Engineer: The target is an SH3 domain-containing protein from Streptomyces: MAVKYYPVAPGYRLNVRSGPSTQYPVVRVLSEGATVPVHCQKPGEWVTGPYGTTRIWDSIAPGQYVSDAYVRTGSDDYVAPRCA

The starting binder is an antibody Fv: VH: QVQLVESGGGVVRPGRSLRLSCAASGFTFSSYAMNWVRQAPGKGLEWVAYISYDGNVKYYRDSVKGRFTISRDDSKNTLYLQMNSLRTEDTAVYYCARGMLLYVGGQWQSRSMDVWGLGTTVTVSS VL: DIVMTQSPLSLSVTPGEPASISCRSSQSSGRKKPIRNLDWYLQKPGHSPQLLIYLVSNRFSGVPDRFSGSGSGTEYTLKISRVEAEDVGVYYCMQGVEPEATFGQGTKLEIK

Predicted complex (target, then binder):
């Protein structure tokens, strides 16, 4: 199944964390206008962002997570497989 | 001392072009996203265009797409709006507005507009 | 795009009394929950707009604490606990969650 890319919320520079919580270190920062591959999703810390409040986190690469509250997936639900 | 000053407005006929400028001072211009917002006589505010701090992302309202181009020259601390194929409904005061840098929820965002210029008037009439 | 609808469109208030202005979004972009990129702006007569509230409920620097913002569902509210003469002008809500930002149509506040 091909990995789907989704845009980050307009106007945001998005922190990428090493795990599904703001307690994990920032490992890189995405520039404005970024699109991200959502490989899998898992629950983590509740985050409130431009697209509402969610505990869904998106794995965009090995050891790289962003909160789904900042990703325009068009859904409040999971849109990719659960992470292992 | 943070200041934005628009210029380049005027009276033109439909189908013509104008270029608006916004001179920025008192802050590091290259760190901020910028906006154009307009207001037709006796009407409300209408957002027109956005440009990211690095110039790589541009957004436009649908009614101006393909006709207007937002740009920036950081070496001159100046924001521009090139307006082509002007229509009577483009008649407005045009404001330059700075995107506020906010660190909220562990993220930076810049869609709120904290500093506004005084505006420059564009009149499109036959 | 998201349409922002304000109510009322004009409002006449006795000094010292409260005022409330609402703003309703047509829909969040693919989500059921309220959008959070919602601002309030004031345009005083003869002046450029100024930011009052950002991200639903945060007061901008220098804005008096008599101004407050909140949101529930698709509805957002600006409240002024005690209106003063300097609060006269037109209030606009704005959403910035979509690439095309949109303002409400404005609410004119006047003193009785």
């Amino acid at each position: 199944m091909a990995v789907k890319y989704y845009p980050v919320a307009p106007g945001y520079r998005l922190n990428v964390r090493s795990g599904p919580s703001t307690q994990y270190p920032v490992v890189r920062v995405l520039s404005e206008g970024a699109t991200v591959p959502v490989h899998c999703q898992k629950p983590g810390e509740w985050v409130t962002g431009p697209y509402g409040t969610t505990r869904i986190w998106d794995s965009i690469a090995p050891g790289q997570y962003v909160s789904d509250a900042y990703v325009r997936t068009g859904s409040d639900d999971y849109v990719a497989p659960r992470c292992a | 001392q943070v200041q934005l000053v628009e210029s380049g407005g005027g009276v033109v006929r439909p189908g013509r072009s104008l270029r608006l400028s916004c001179a920025a001072s008192g802050f590091t211009f290259s760190s901020y996203a910028m906006n154009w917002v307009r207001q037709a006589p006796g009407k409300g505010l209408e957002w027109v265009a956005y440009i990211s701090y690095d110039g790589n992302v541009k957004y436009y309202r649908d009614s101006v797409k393909g006709r207007f181009t937002i740009s920036r020259d950081d070496s001159k601390n100046t924001l521009y709006l090139q307006m082509n194929s002007l229509r009577t409904e483009d008649t407005a005061v045009y404001y330059c507005a700075r995107g506020m840098l906010l660190y909220v929820g562990g993220q930076w965002q810049s869609r709120s507009m904290d500093v506004w210029g005084l505006g420059t008037t564009v009149t499109v009439s036959s | 795009d998201i349409v922002m609808t304000q109510s009322p469109l004009s409002l006449s208030v006795t000094p010292g009394e409260p005022a409330s202005i609402s703003c309703r979004s047509s829909q969040s972009s693919g989500r059921k929950k309220p959008i959070r990129n919602l601002d309030w702006y004031l345009q005083k007569p003869g002046h450029s707009p100024q930011l009052l509230i950002y991200l639903v409920s945060n007061r901008f620097s220098g804005v008096p604490d008599r101004f407050s913002g909140s949101g529930s569902g698709t509805e957002y509210t600006l409240k002024i606990s005690r209106v003063e003469a300097e609060d006269v002008g037109v209030y606009y809500c704005m959403q910035g969650v979509e690439p095309e930002a949109t303002f409400g149509q404005g609410t004119k506040l006047e003193i009785k």

Where do they meet?

Analyst: Heavy-chain CDR-H3 runs along target Gly11 to Asn15, and CDR-H2 surrounds target Glu32. The light chain covers the target loops around Pro50 and from Val71 to Asp76. Numbering is sequential along each chain. All structures and changes in binding here are predictions, not measurements.

Engineer: What does heavy-chain Q107L do?

Analyst: It underperforms in silico. In CDR-H3, Gln107 lies against target Leu14 and Tyr70 and hydrogen-bonds to the Asn15 backbone. Leucine fills the same space but cannot make that bond, which probably explains the loss.

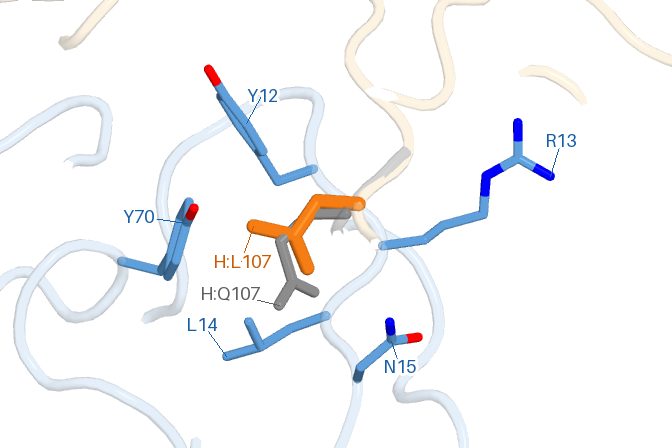
Heavy-chain Q107L near target Leu14, Asn15 and Tyr70, with the old side chain gray, the new one orange and target residues blue. Here and below, any dashes link polar atoms that lie close in one sampled model; the description keeps to bonds found in a majority of the models.

Engineer: And heavy-chain V104M+S110D?

Analyst: A predicted loss. Val104 only grazes target Tyr70, while Ser110 hydrogen-bonds to target Gly11 and Glu32. The variant cannot be placed reliably, so repulsion between the new aspartate and Glu32 is only a possibility.

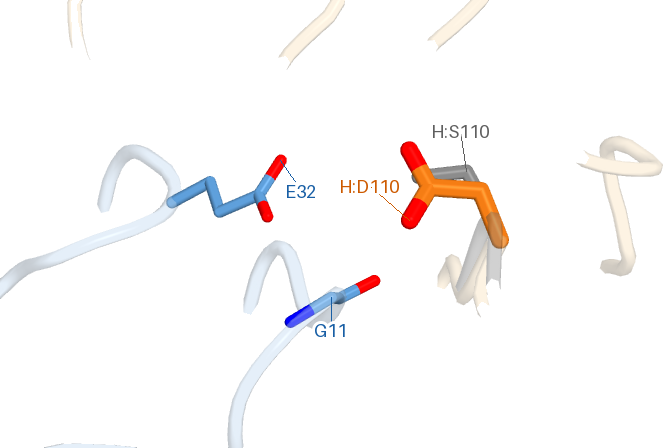
Heavy-chain S110D with target Gly11 and Glu32.

Engineer: What about heavy-chain V104M alone?

Analyst: Predicted affinity is about the same. Methionine, like valine, just brushes target Tyr70. That points to S110D as the likely problem in the pair.

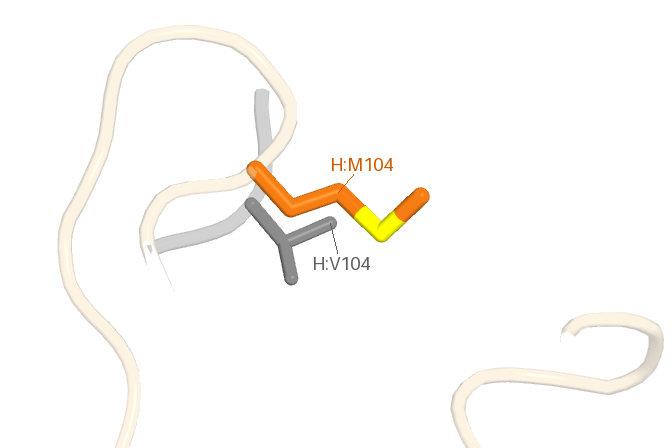
Heavy-chain V104M, with no target residue close enough to draw.

Engineer: How does heavy-chain Q109G fare?

Analyst: It brings a large predicted gain and becomes the parent sequence. Gln109 rests against target Tyr12, whereas glycine hardly meets Gly11 or Tyr12, and heavy-chain Ser110 loses a hydrogen bond to target Gly11. The contacts don't explain the gain. Glycine may relieve crowding or allow a more comfortable CDR-H3 backbone.

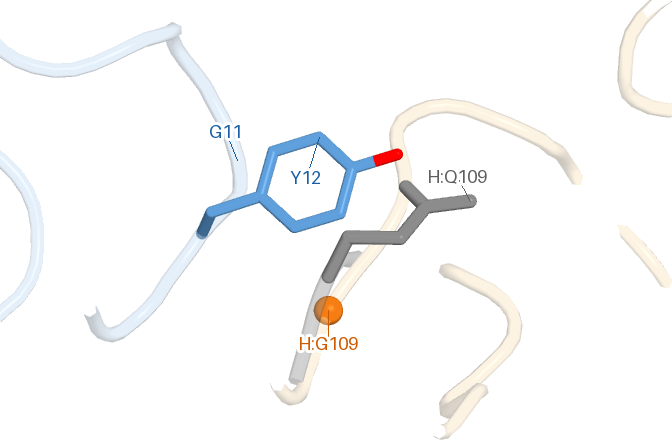
Heavy-chain Q109G beside target Gly11 and Tyr12.

Engineer: On that parent sequence, heavy-chain S52R?

Analyst: Predicted affinity is far lower. Ser52 in CDR-H2 sits against target Glu32. Arginine keeps that contact and bonds to the backbone of target Ser31, but forms no salt bridge, and light-chain Pro99 leaves target Pro10. Its bulk may disturb the fit.

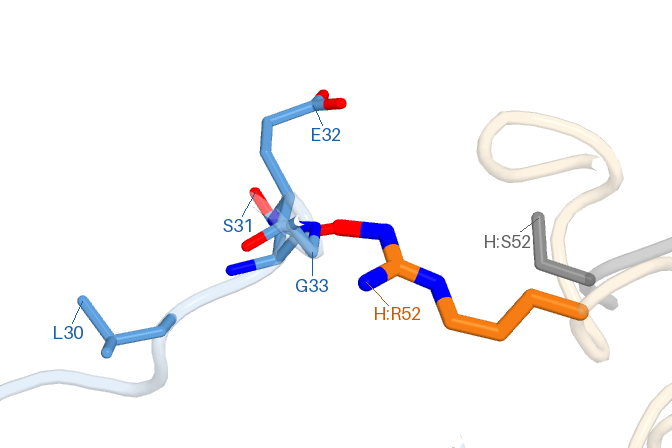
Heavy-chain S52R near target Ser31 and Glu32.

Engineer: What happens with light-chain K32L?

Analyst: It is level by the score. Lys32 in CDR-L1 scarcely reaches target Asp76, and leucine has no lasting contact, so this side chain seems to matter little.

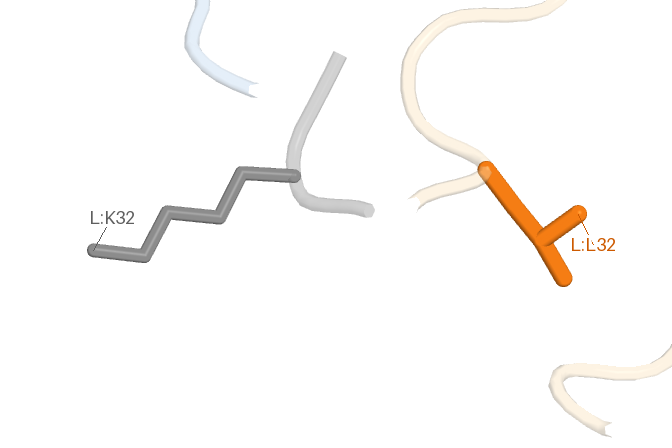
Light-chain K32L, with the old binder laid onto the new pose and no target residue close enough to draw.

Engineer: And heavy-chain Y32H+A33G+Q107N+G109E?

Analyst: The predicted effect is strongly negative. Neither CDR-H1 position, 32 or 33, holds the target before or after, and Asn107 keeps glutamine's contacts. Glu109 puts a side chain back against target Tyr12. Given the Q109G result, it is the natural suspect, though not isolated here.

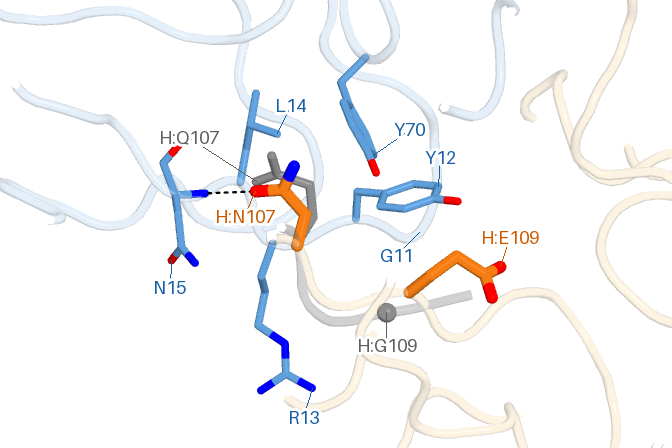
Heavy-chain Q107N+G109E with target Gly11 to Asn15 and Tyr70.

Engineer: What about light-chain V97S?

Analyst: It is inferior by the score. Val97 in CDR-L3 lies against the rings of target Pro50 and Tyr51. Ser97 hydrogen-bonds to both residues, but light-chain Lys33 and Asn37 lose their bonds to target Asp76 and Tyr12. Nonpolar contact appears to suit this patch better.

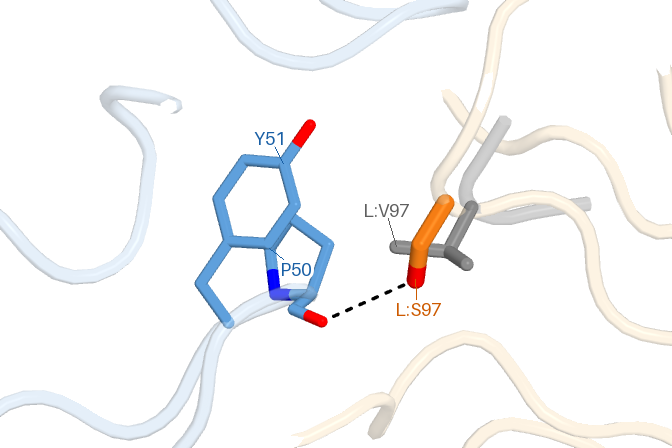
Light-chain V97S beside target Pro50 and Tyr51.

Engineer: Heavy-chain G99S+V104F+W108Y with light-chain K32L?

Analyst: That underperforms in silico. Heavy-chain position 99 stays out of contact, Phe104 adds contact with target Thr48, and Tyr108 keeps the backbone pairing with target Arg13. Light-chain Leu32 remains peripheral, but the light-chain bonds to target Asp76 and Tyr12 disappear again. No single edit can be blamed.

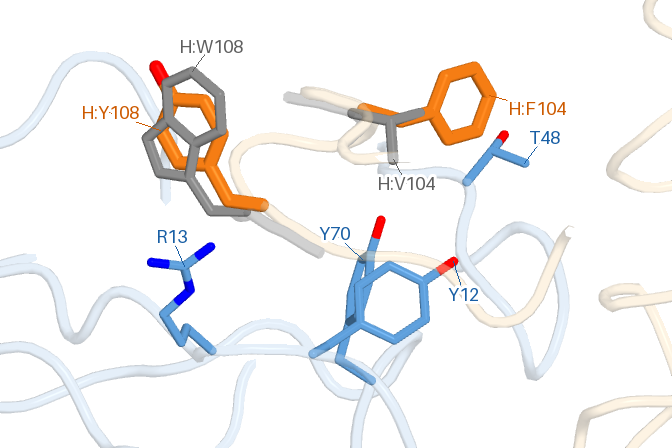
Heavy-chain V104F+W108Y with target Tyr12, Arg13, Thr48 and Tyr70.

Engineer: How about heavy-chain G105T+S110K with light-chain R36W+E98Q?

Analyst: A large predicted loss, with no trustworthy structure to explain it. In the parent sequence, heavy-chain Gly105 skims target Thr22 and Tyr70, and Ser110 pairs with target Gly11. Light-chain Arg36 lines the target's Pro50 loop, and Glu98 forms a salt bridge with target Arg72. Added bulk or the removal of that charge pair could each hurt.

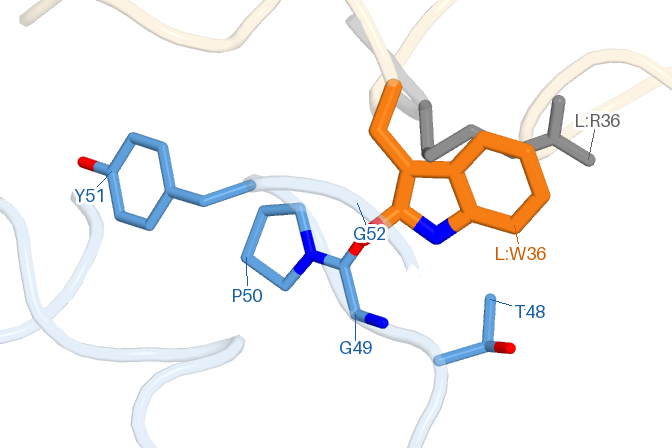
Light-chain R36W near target Thr48 to Gly52.

Engineer: And light-chain P99T?

Analyst: The predicted effect is neutral. Proline rests on target Pro10 and threonine makes only glancing contact, so this CDR-L3 contact seems dispensable.

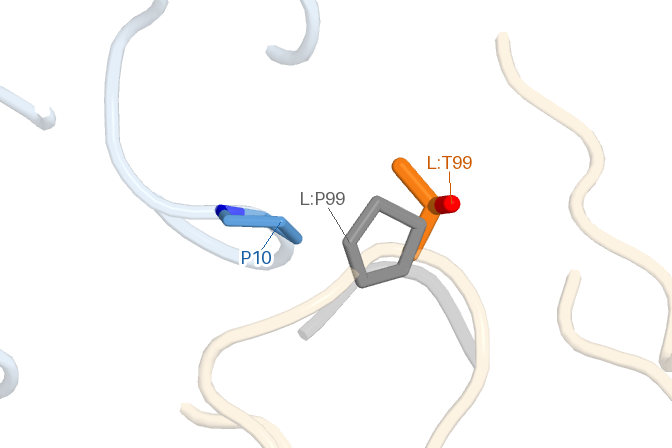
Light-chain P99T beside target Pro10.

Engineer: What of heavy-chain Q107N with light-chain K33I?

Analyst: This variant outperforms in silico and becomes the parent sequence. The shorter Asn107 retains the bond to target Asn15, and the backbone of heavy-chain Gly106 gains one to target Arg17. Light-chain Ile33 gives up lysine's salt bridge to target Asp68 and its backbone bond to Asp76. A better-seated CDR-H3 may outweigh those losses, but the edits are not separated.

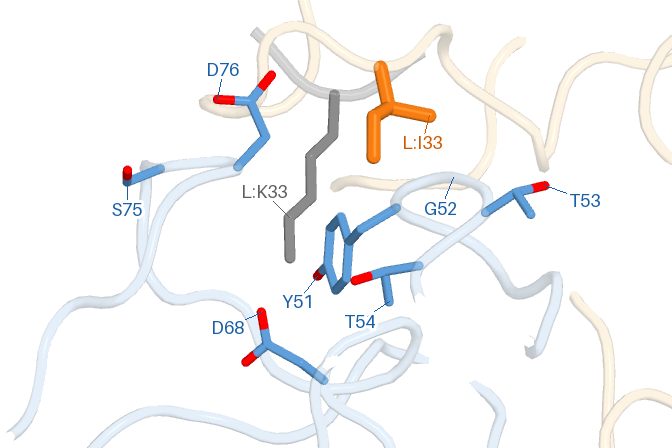
Light-chain K33I with target Tyr51, Asp68, Ser75 and Asp76.

Engineer: From there, light-chain R31N?

Analyst: Predicted affinity hardly moves. In this parent sequence Arg31 only brushes target Gly74, and asparagine finds no stable partner, so little is lost or gained.

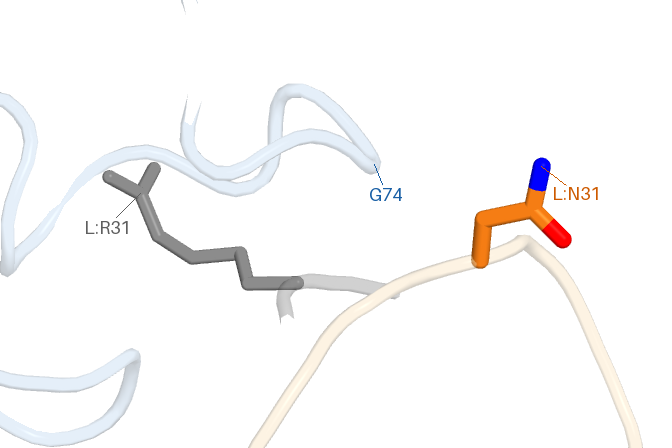
Light-chain R31N near target Gly74, with the old binder laid onto the new pose.

Engineer: Heavy-chain Y59M with light-chain S29R?

Analyst: A tie in silico. Methionine covers target Pro10 as tyrosine does, suggesting that either can supply the nonpolar surface. Light-chain position 29 stays off the target with either residue.

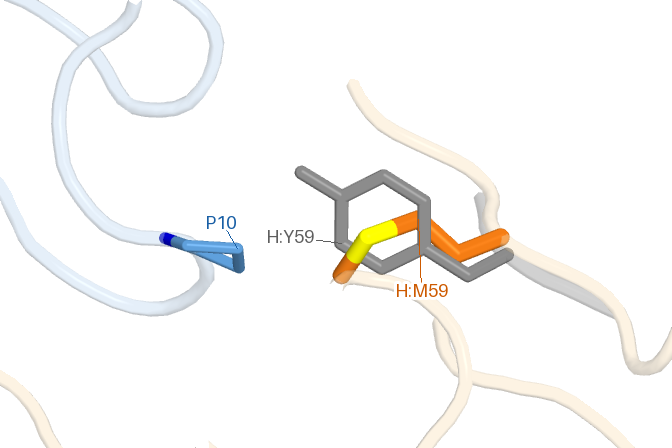
Heavy-chain Y59M beside target Pro10.

Engineer: And heavy-chain W108I with light-chain N37I?

Analyst: Predicted affinity is lower. Ile108 keeps the backbone bond to target Arg13 and adds side-chain contact. Ile37 still meets target Tyr12 and Pro50 but cannot hydrogen-bond to Tyr12, and heavy-chain Tyr103 loses its bond to target Arg17. These losses may outweigh the bonds heavy-chain Ser110 regains, though either edit could be responsible.

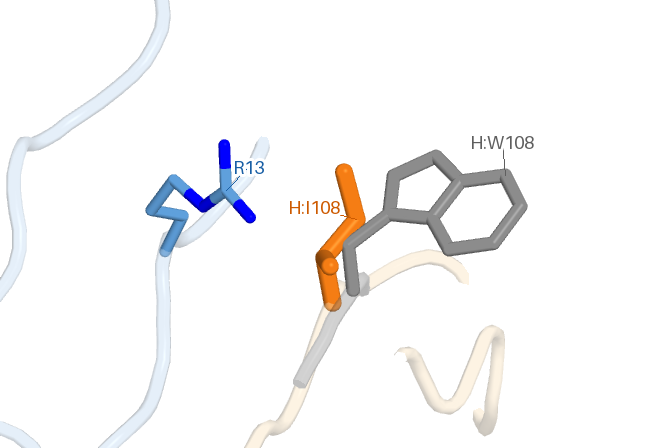
Heavy-chain W108I beside target Arg13.

Engineer: What does light-chain R31N+K32G+I33K+R36Q do?

Analyst: It is superior by the score and becomes the parent sequence. Where Arg31 was marginal, Asn31 nestles against target Tyr51, Arg72 and Ser75 and bonds to the backbones of Val71, Thr73, Gly74 and Asp76. The restored Lys33 bonds to the backbone of target Thr53, while Gln36 stays on the target's Pro50 loop. Light-chain Ser29 and Gly30 also gain hydrogen bonds.

Since R31N alone changes little, its new contacts seem to depend on the accompanying edits. Gly32 makes no steady contact but may let CDR-L1 bend into place.

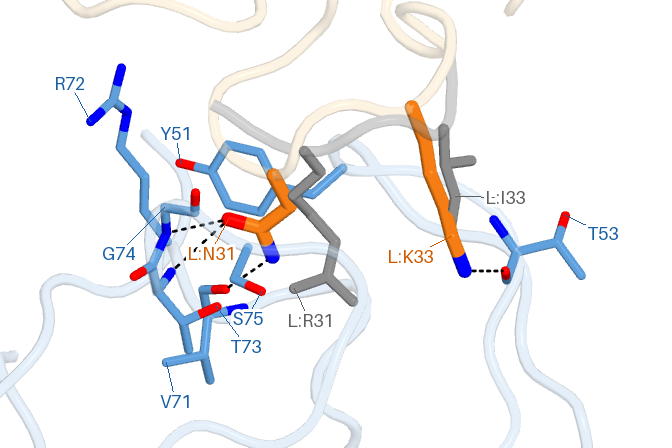
Light-chain R31N+I33K with target Tyr51, Thr53 and Val71 to Ser75.

Engineer: And heavy-chain Y50F+G106H with light-chain K33I+Q36F?

Analyst: It underperforms by a wide margin in silico. In the heavy chain, Phe50 lacks the hydroxyl that bonds to target Glu32, and His106 touches target Thr22 but loses the backbone bond to Arg17. In the light chain, Ile33 drops the bond to target Thr53, Phe36 shifts from target Thr48 to Tyr12, and Ser29 releases target Tyr51. Trading these polar contacts for nonpolar ones is a plausible cause, although new bonds appear elsewhere and each edit's share is unknown.

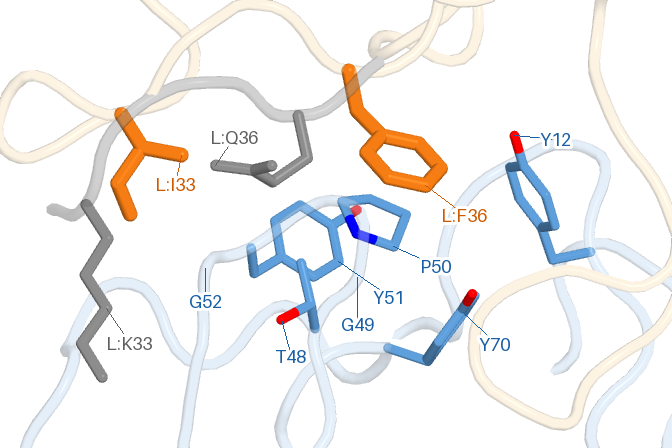
Light-chain K33I+Q36F with target Tyr12, Thr48 to Gly52 and Tyr70.

Engineer: Which variant ranks highest overall?

Analyst: The one carrying heavy-chain Q107N+Q109G and light-chain R31N+K32G+R36Q, with predicted affinity far higher than the start and a confidently modelled interface. Its sequence is: VH: QVQLVESGGGVVRPGRSLRLSCAASGFTFSSYAMNWVRQAPGKGLEWVAYISYDGNVKYYRDSVKGRFTISRDDSKNTLYLQMNSLRTEDTAVYYCARGMLLYVGGNWGSRSMDVWGLGTTVTVSS VL: DIVMTQSPLSLSVTPGEPASISCRSSQSSGNGKPIQNLDWYLQKPGHSPQLLIYLVSNRFSGVPDRFSGSGSGTEYTLKISRVEAEDVGVYYCMQGVEPEATFGQGTKLEIK

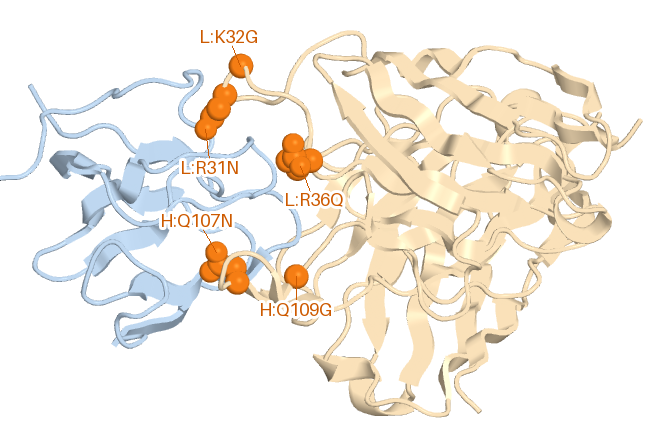
The whole final complex, with the target pale blue, the binder pale orange and side chains that differ from the start as orange spheres.

Engineer: So what does this target want from a binder?

Analyst: The predictions favor a CDR-H3 that grips target Gly11 to Arg17 largely through its backbone, at heavy-chain Gly106, Trp108 and Ser110. They prefer glycine at heavy-chain 109, the clearest single-edit gain, and an amide at 107 that can bond to target Asn15. Around target Glu32, they favor a small heavy-chain Ser52 and possibly the hydroxyl of Tyr50.

In the light chain, they favor nonpolar Val97 against target Pro50 and Tyr51, and Asn31, Gly32, Lys33 and Gln36 as a set. The top variant also keeps light-chain Asn37 bonded to target Tyr12 and Glu98 paired with target Arg72, though neither is tested alone.

The predictions argue against arginine at heavy-chain 52, leucine at 107, long side chains at 109 and probably charge at 110, as well as serine at light-chain 97. Extra contacts alone do not ensure a predicted gain: on this surface, leaving the loops room to settle seems to matter more.